User: The target is a DUF3830 family protein from an Actinomycetes bacterium.

Target sequence: MRVQDEIVFRFLDEGVAASARLLREREAPETCRVVLDALPAAGLARHGIYSGSEVYLVLPVLLAPPREHATTIVGPGDVGFLTVEKGSGYGIEENYSEVCWFYDLDATPSMPEGPIAVNVFARLYDADAFFAVCRRMRLEGAKRLEIARA

Starting minibinder sequence: SIKEFLKKQLTDNFSKNPELMELIKKLFDSTDKAEQKSALEQIKKIIKEKNFGDPEFVDQQAKFIKKIAIQ

Backbone model:
Amino acid sequence: MRVQDEIVFRFLDEGVAASARLLREREAPETCRVVLDALPAAGLARHGIYSGSEVYLVLPVLLAPPREHATTIVGPGDVGFLTVEKGSGYGIEENYSEVCWFYDLDATPSMPEGPIAVNVFARLYDADAFFAVCRRMRLEGAKRLEIARA
Amino acid sequence: SIKEFLKKQLTDNFSKNPELMELIKKLFDSTDKAEQKSALEQIKKIIKEKNFGDPEFVDQQAKFIKKIAIQ
Repeated sequence: MRVQDEIVFRFLDEGVAASARLLREREAPETCRVVLDALPAAGLARHGIYSGSEVYLVLPVLLAPPREHATTIVGPGDVGFLTVEKGSGYGIEENYSEVCWFYDLDATPSMPEGPIAVNVFARLYDADAFFAVCRRMRLEGAKRLEIARA
Repeated sequence: SIKEFLKKQLTDNFSKNPELMELIKKLFDSTDKAEQKSALEQIKKIIKEKNFGDPEFVDQQAKFIKKIAIQ
């Protein structure tokens, strides 16, 4: 039996997809487990406003994996997970969780007050066409997206 | 600084939208607080209309942006 090693991101209207390899063995095992248990997840992906080349999907449920492989330094293909609890000092008045991914060099996961660490739990690969859709979201706005087990 | 960081990130993100760029300039650079507040409300409206950010959190994000940008 093959261990679940990948998830697939799919822009539903554009018909463009990319796979991400899960960092489940060492870097982010609990984040991977928690995210996998919540899949499939679908909704409107949105481009970040103050995080550079970032796109994110807010989850319909609050997931709170422990801090794992947390970093503010990300690059193209990194997939992160962010949980912010109410009252944590980031200006969030509600519990908040999201999957975010970074498609170019000028990305820094951020809230308005500055960079915030995310659990990097997966890496997209062979994703040039997928990133091209992400890039045009700066002009086109939100897009329907699904994340599913491979 | 936090203010300089936020201005740069918003400017970079919306660099191809002239209307938003002018509003961001007013929000951060005007010396008239009423003009700054009006600019923020217009930015919120455009973000909601164009689905650029999360409309459910736009008002929350704007409160924090206001606190940072409008002293």

Advisor: Every structure and binding outcome discussed here comes from computation rather than measurement.

User: With the starting binder as the template, does N13H/D54P favour or disfavour binding?

Advisor: It is predicted to do neither, so the template stays. In helix 1, His13 keeps Asn13's hydrogen bonds to the target's Arg138 and Gly48 backbone, suggesting it can fill the same polar role. In the binder's loop, Pro54 lacks a backbone NH and loses Asp54's hydrogen bond to target Tyr56, at no evident net cost.

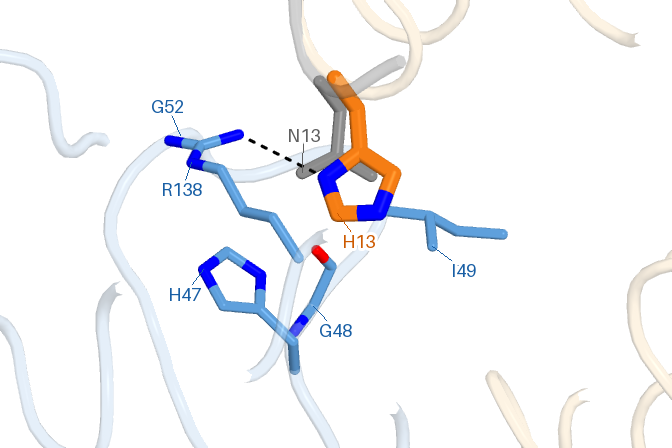
N13H near target His47, Gly48 and Arg138, with the old side chain gray, the new one orange and target residues blue. These views use one predicted model apiece and draw its polar contacts as dashes; the text goes by what most predictions agree on, which may be fewer bonds.

User: Up, down or flat: binding after N13D/Q60E?

Advisor: Down, in the prediction, and no reliable complex forms. Gln60, in helix 4, lies against target Glu93, so a glutamate there may be repelled. Asp13 also lacks the amide hydrogens that Asn13 can donate to the target's Gly48 backbone.

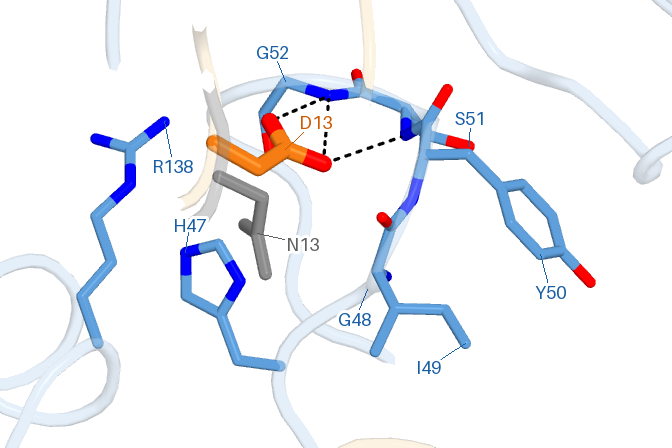
N13D with target His47, Gly48 and Arg138.

User: What verdict would you give Q9K/N13H?

Advisor: Neutral; predicted binding is flat and the template is unchanged. Lys9, in helix 1, rests on target Tyr50 as Gln9 does, but drops the hydrogen bond to its backbone. His13 again bonds to target Gly48 and Arg138.

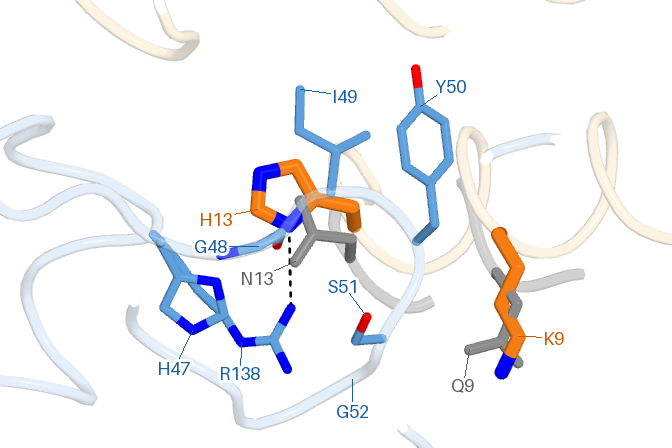
Q9K and N13H beside target Gly48, Tyr50 and Arg138.

User: Is I2T/F5E/N13D/D54E likely to strengthen binding?

Advisor: No, it is predicted to weaken it, leaving no trustworthy placement. In helix 1, Ile2 touches target Glu113 and Phe5 covers Ser110, Gly114 and Pro115, a patch probably ill suited to glutamate. Asp13 features in another loss, though again alongside other mutations.

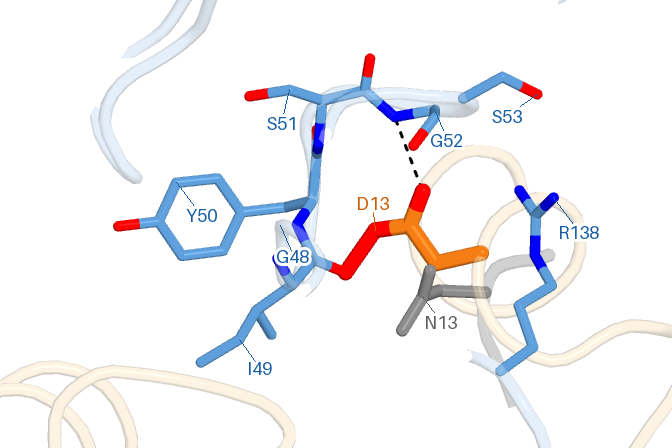
N13D among target Gly48, Ile49 and Arg138.

User: In which direction does D54H/F57H push binding?

Advisor: Upward, by the prediction, and this variant becomes the template. His54 retains the backbone hydrogen bond to target Tyr56 and packs on Tyr96 instead of Arg46. In helix 4, His57 keeps Phe57's contact with target Tyr96 and adds Ile92. Polar rings may suit this tyrosine-lined surface, and removing Asp54 may help near the target's Glu98.

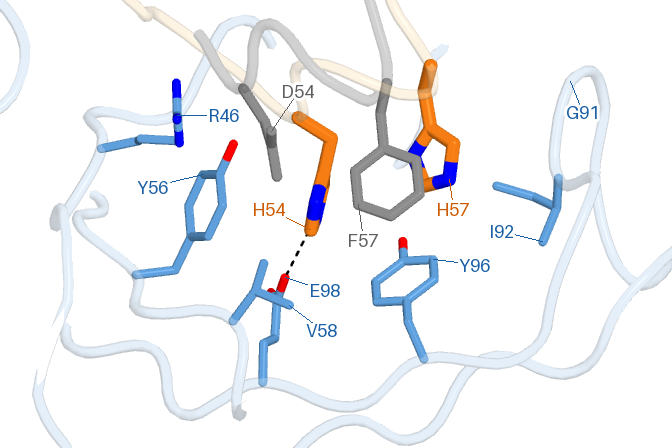
D54H and F57H with target Tyr56, Ile92 and Tyr96.

User: Would Q9I/E56R bind any differently from the new template?

Advisor: Yes, more weakly, as modelled. Arg56, in helix 4, turns a like-charge pairing with target Glu94 into a salt bridge. However, Ile9 cannot make Gln9's hydrogen bond to the target's Tyr50 backbone, and binder Asn13 loses a bond to target Arg138. Together these losses may outweigh the salt bridge.

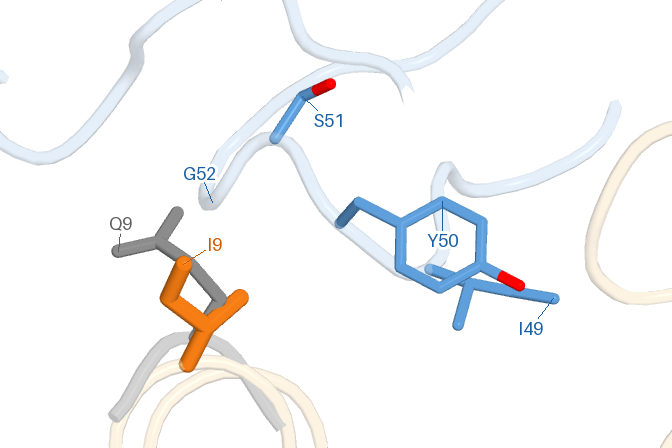
Q9I beside target Tyr50.

User: Comment on whether Q9F/N13F favours or disfavours binding.

Advisor: It is predicted to disfavour binding. Phe9 spreads over target Tyr50, Ser51 and Gly52, and Phe13 lies on His47 and Arg138, but the hydrogen bonds from both positions disappear. Added packing seems a poor substitute for them.

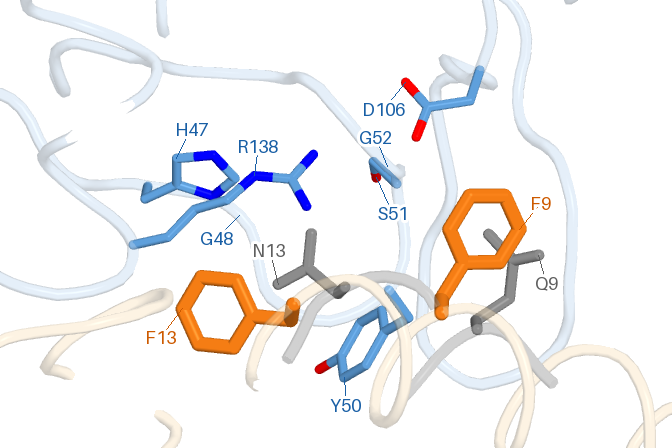
Q9F and N13F against target His47, Tyr50 and Arg138.

User: Q9D/F52L/H54D/H57F: up, down or flat?

Advisor: Far down, with no credible complex predicted. This undoes both histidines of the earlier gain and places an acid by the target's Tyr50 backbone. It also shrinks Phe52, a loop residue resting on target His47, Arg138 and Gly141. The four effects cannot be separated.

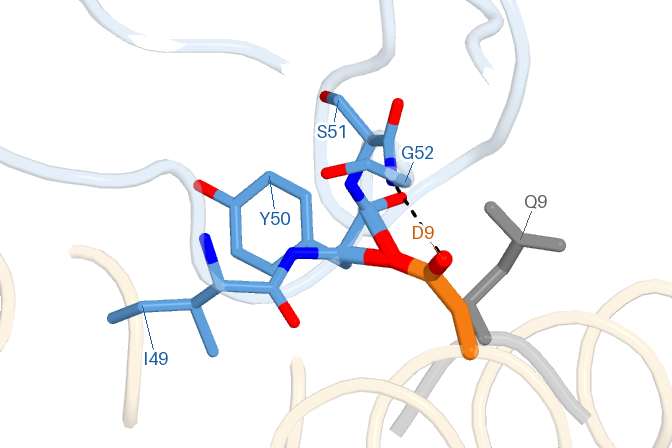
Q9D next to target Tyr50 and Ser51.

User: What is your verdict on L6Y/H54W?

Advisor: Very unfavourable; predicted binding falls sharply. In helix 1, Tyr6 keeps Leu6's packing on target Tyr50 and Pro112 and adds hydrogen bonds to the Met111 and Pro112 backbone. Trp54 trades target Tyr96 for Val58, and Asn13 loses a bond to target Arg138. The larger rings may shift the binder, but the contacts hardly explain so large a drop.

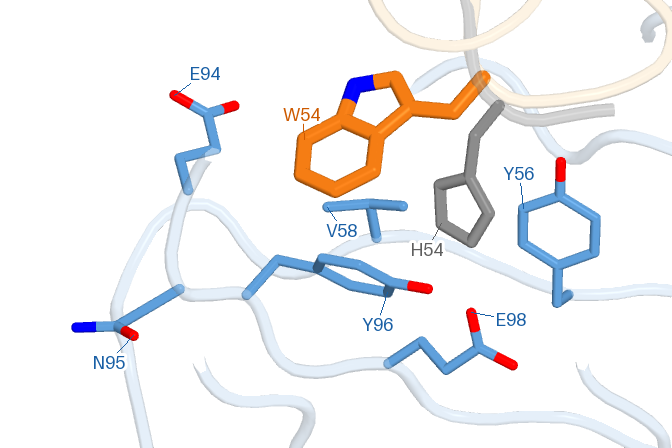
H54W with target Tyr56, Val58 and Tyr96.

User: Is F5I/F64L likely to strengthen binding?

Advisor: No, the prediction is weaker binding. Ile5 has no stable contact where Phe5 covers target Ser110, Gly114 and Pro115. In helix 4, Leu64 keeps Phe64's contacts with target Tyr90 and Pro112 but loses Glu113. The smaller side chains apparently lack the reach of a ring.

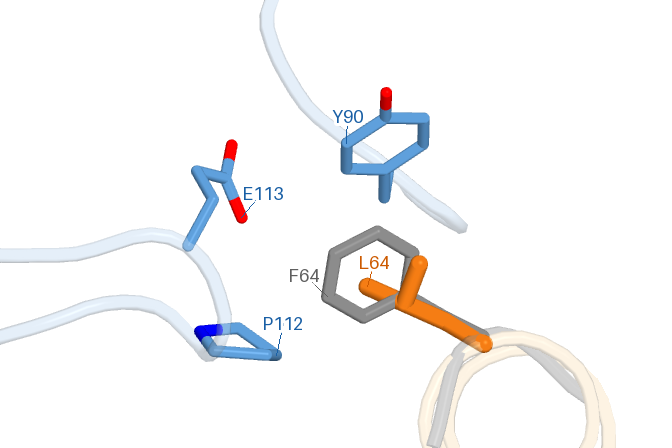
F64L with target Tyr90, Pro112 and Glu113.

User: Which way does F5Y/Q61H push binding?

Advisor: Downward, in the model. Tyr5 preserves the ring's packing and adds a hydrogen bond to target Ser110. In helix 4, His61 matches Gln61, bonding to target Tyr50 and touching Pro112. Neither explains the decline, though elsewhere Gly53 loses a backbone bond to target Tyr56 and His54 leaves target Tyr96.

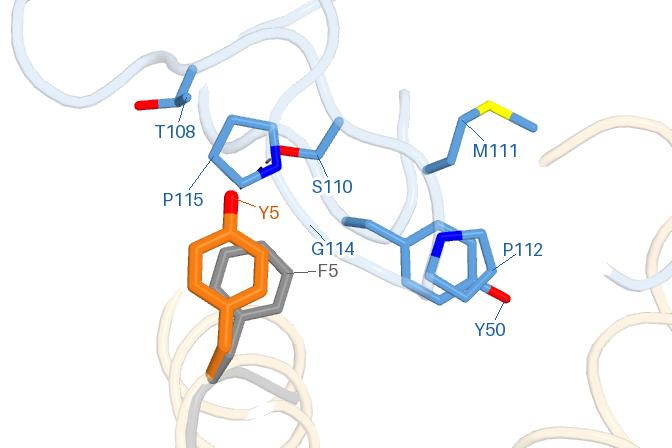
F5Y near target Ser110, Gly114 and Pro115.

User: Would F5L/K50R leave binding any different from the template's?

Advisor: Yes, it is expected to be weaker. Arg50, in helix 3, makes the same backbone hydrogen bond to target Ala142 as Lys50. Leu5, like isoleucine, fails to hold the target's Pro115 patch, making the missing ring the likelier cause. Leu6 also slips off target Pro112.

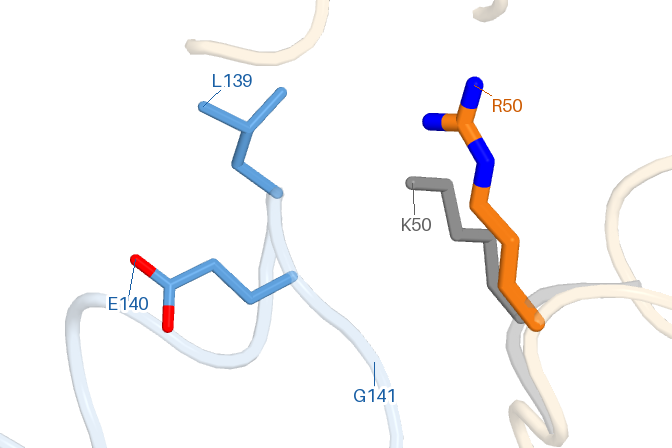
K50R near target Leu139, Glu140 and Gly141.

User: Does N17E/I47L/F64V/I65Q favour or disfavour binding?

Advisor: The prediction strongly disfavours it and yields no dependable pose. In the template, loop residue Asn17 touches target Leu139, Ile47 in helix 3 meets Ile49, and Ile65 only grazes Tyr50. Valine probably cannot span target Tyr90, Pro112 and Glu113 as Phe64 does, but any of the four mutations could contribute.

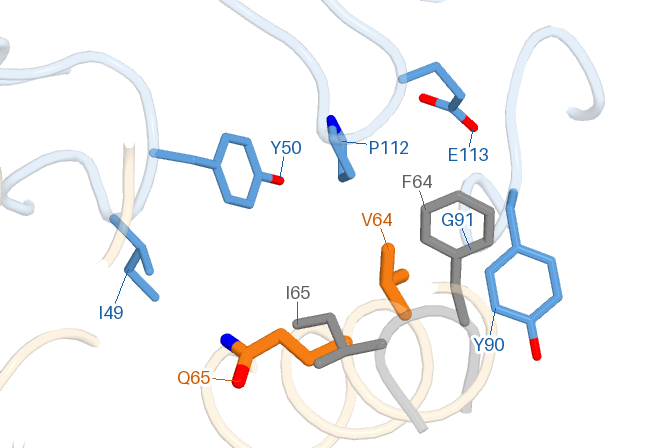
F64V and I65Q with target Tyr50, Tyr90 and Pro112.

User: Up, down or flat after I2T/F52L/Q60R/A69V?

Advisor: Up by a large predicted margin, making this the template. Where Gln60 lies on target Gly91 and Glu93, Arg60 packs on Gly91 and Ile92 and hydrogen-bonds to Tyr96 and the Tyr90 backbone. Leu52 leaves Phe52's partners for a hydrophobic contact with target Leu139. Thr2 only brushes the target and Val69 makes no lasting contact, so positions 52 and 60 are the likelier contributors, though neither is tested alone.

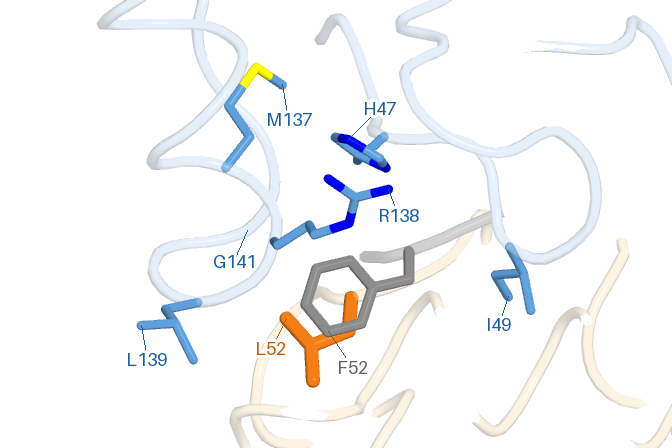
F52L among target His47, Arg138 and Leu139.

User: How would you judge N51E/Q61D?

Advisor: Favourable; predicted binding rises, and the template now carries both mutations. In the loop, Glu51 keeps Asn51's backbone hydrogen bond to target Ala142 and adds packing on Gly141. Asp61 retains Gln61's contacts with target Tyr50 and Pro112, and its carboxylate may accept a stronger hydrogen bond from the tyrosine. These small contact changes leave the cause uncertain.

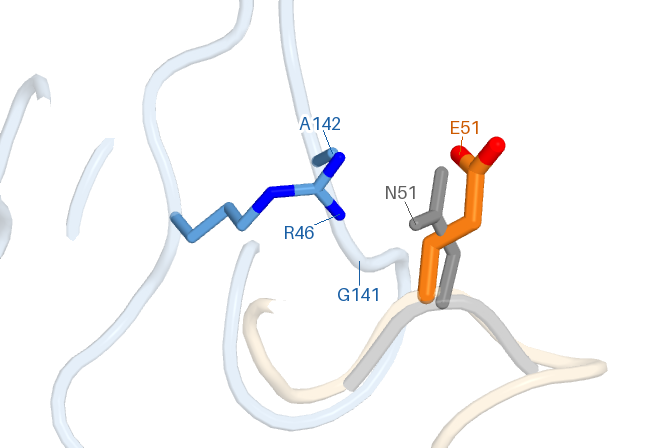
N51E beside target Arg46, Gly141 and Ala142.

User: Is L52V/R60K likely to strengthen binding?

Advisor: No, it is predicted to weaken it greatly. Val52 touches target His47 instead of Leu139. Lys60 still packs on target Gly91 and Ile92 but loses the hydrogen bond to Tyr96. Since the charge is conserved, leucine's reach, arginine's bonding geometry or both probably matter.

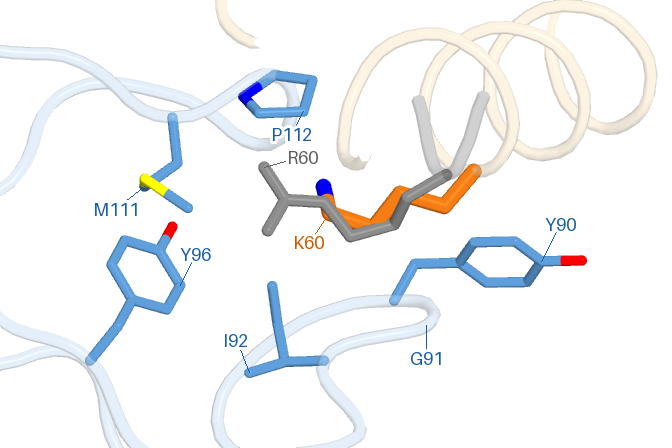
R60K with target Gly91, Ile92 and Tyr96.

User: In which direction does F5T/L6Y/Q9L/N13Y push binding?

Advisor: Downward, according to the prediction. Thr5 loses Phe5's hold on the target, while Leu9 and Tyr13 still pack but give up the hydrogen bonds to target Tyr50 and Arg138. Tyr6 gains a bond to the target's Pro112 backbone, apparently too little to compensate.

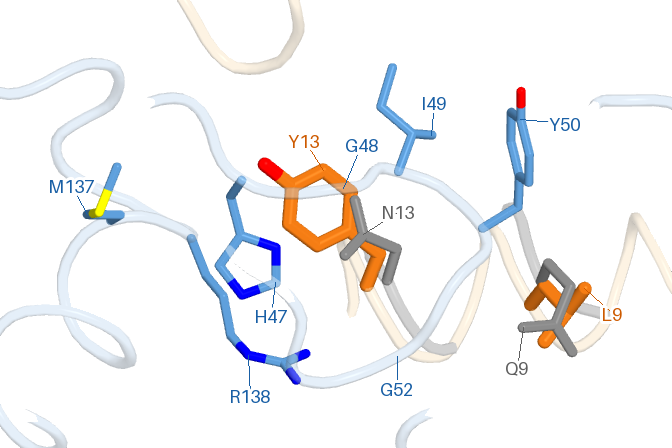
Q9L and N13Y near target Ile49, Tyr50 and Arg138.

User: Which design is best overall?

Advisor: The template carrying I2T/N51E/F52L/D54H/F57H/Q60R/Q61D/A69V. It is predicted to bind far better than the start, with a confidently modelled interface.

Final sequence: STKEFLKKQLTDNFSKNPELMELIKKLFDSTDKAEQKSALEQIKKIIKEKELGHPEHVDRDAKFIKKIVIQ

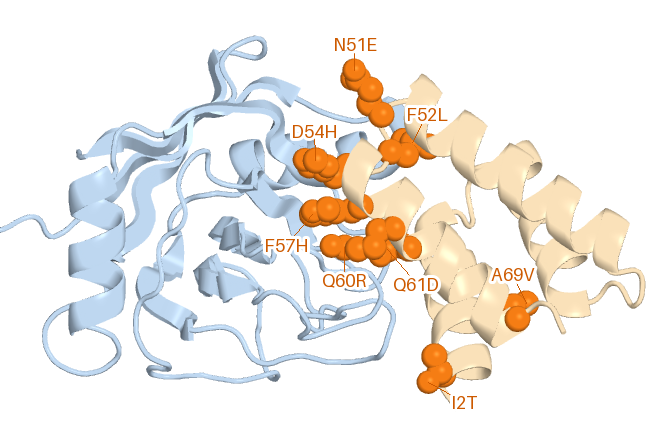
The final complex, with the target pale blue, the binder pale orange and side chains that differ from the start as orange spheres.

User: What does this target want from a binder?

Advisor: The predictions favour hydrophobic packing around the target's Tyr50 and Pro112, flanked by hydrogen bonds. Since every variant combines mutations, individual preferences are inferences.

The packing comes from binder Phe5, Leu6 and Phe64, with Phe14 and Ile47 on target Ile49. Positions 9 and 13 favour polar side chains: Gln9 bonds to the target's Tyr50 backbone and Asn13 to Arg138, although lysine at 9 and histidine at 13 appear tolerated.

In the loop, the best design has Glu51 bonding through its backbone to target Ala142, Leu52 reaching Leu139, and Gly53 and His54 against Arg46. Helix 4 presents His57 and the long hydrogen-bond donor Arg60 to target Tyr96, and the acceptor Asp61 to Tyr50.

The predictions argue against smaller, nonaromatic residues at 5 and 64, aspartate or hydrophobic replacements at 9 and 13, added bulk at 6 and 54, and the pairing of Val52 with Lys60. An extra hydrogen bond or salt bridge does not reliably help when existing contacts give way.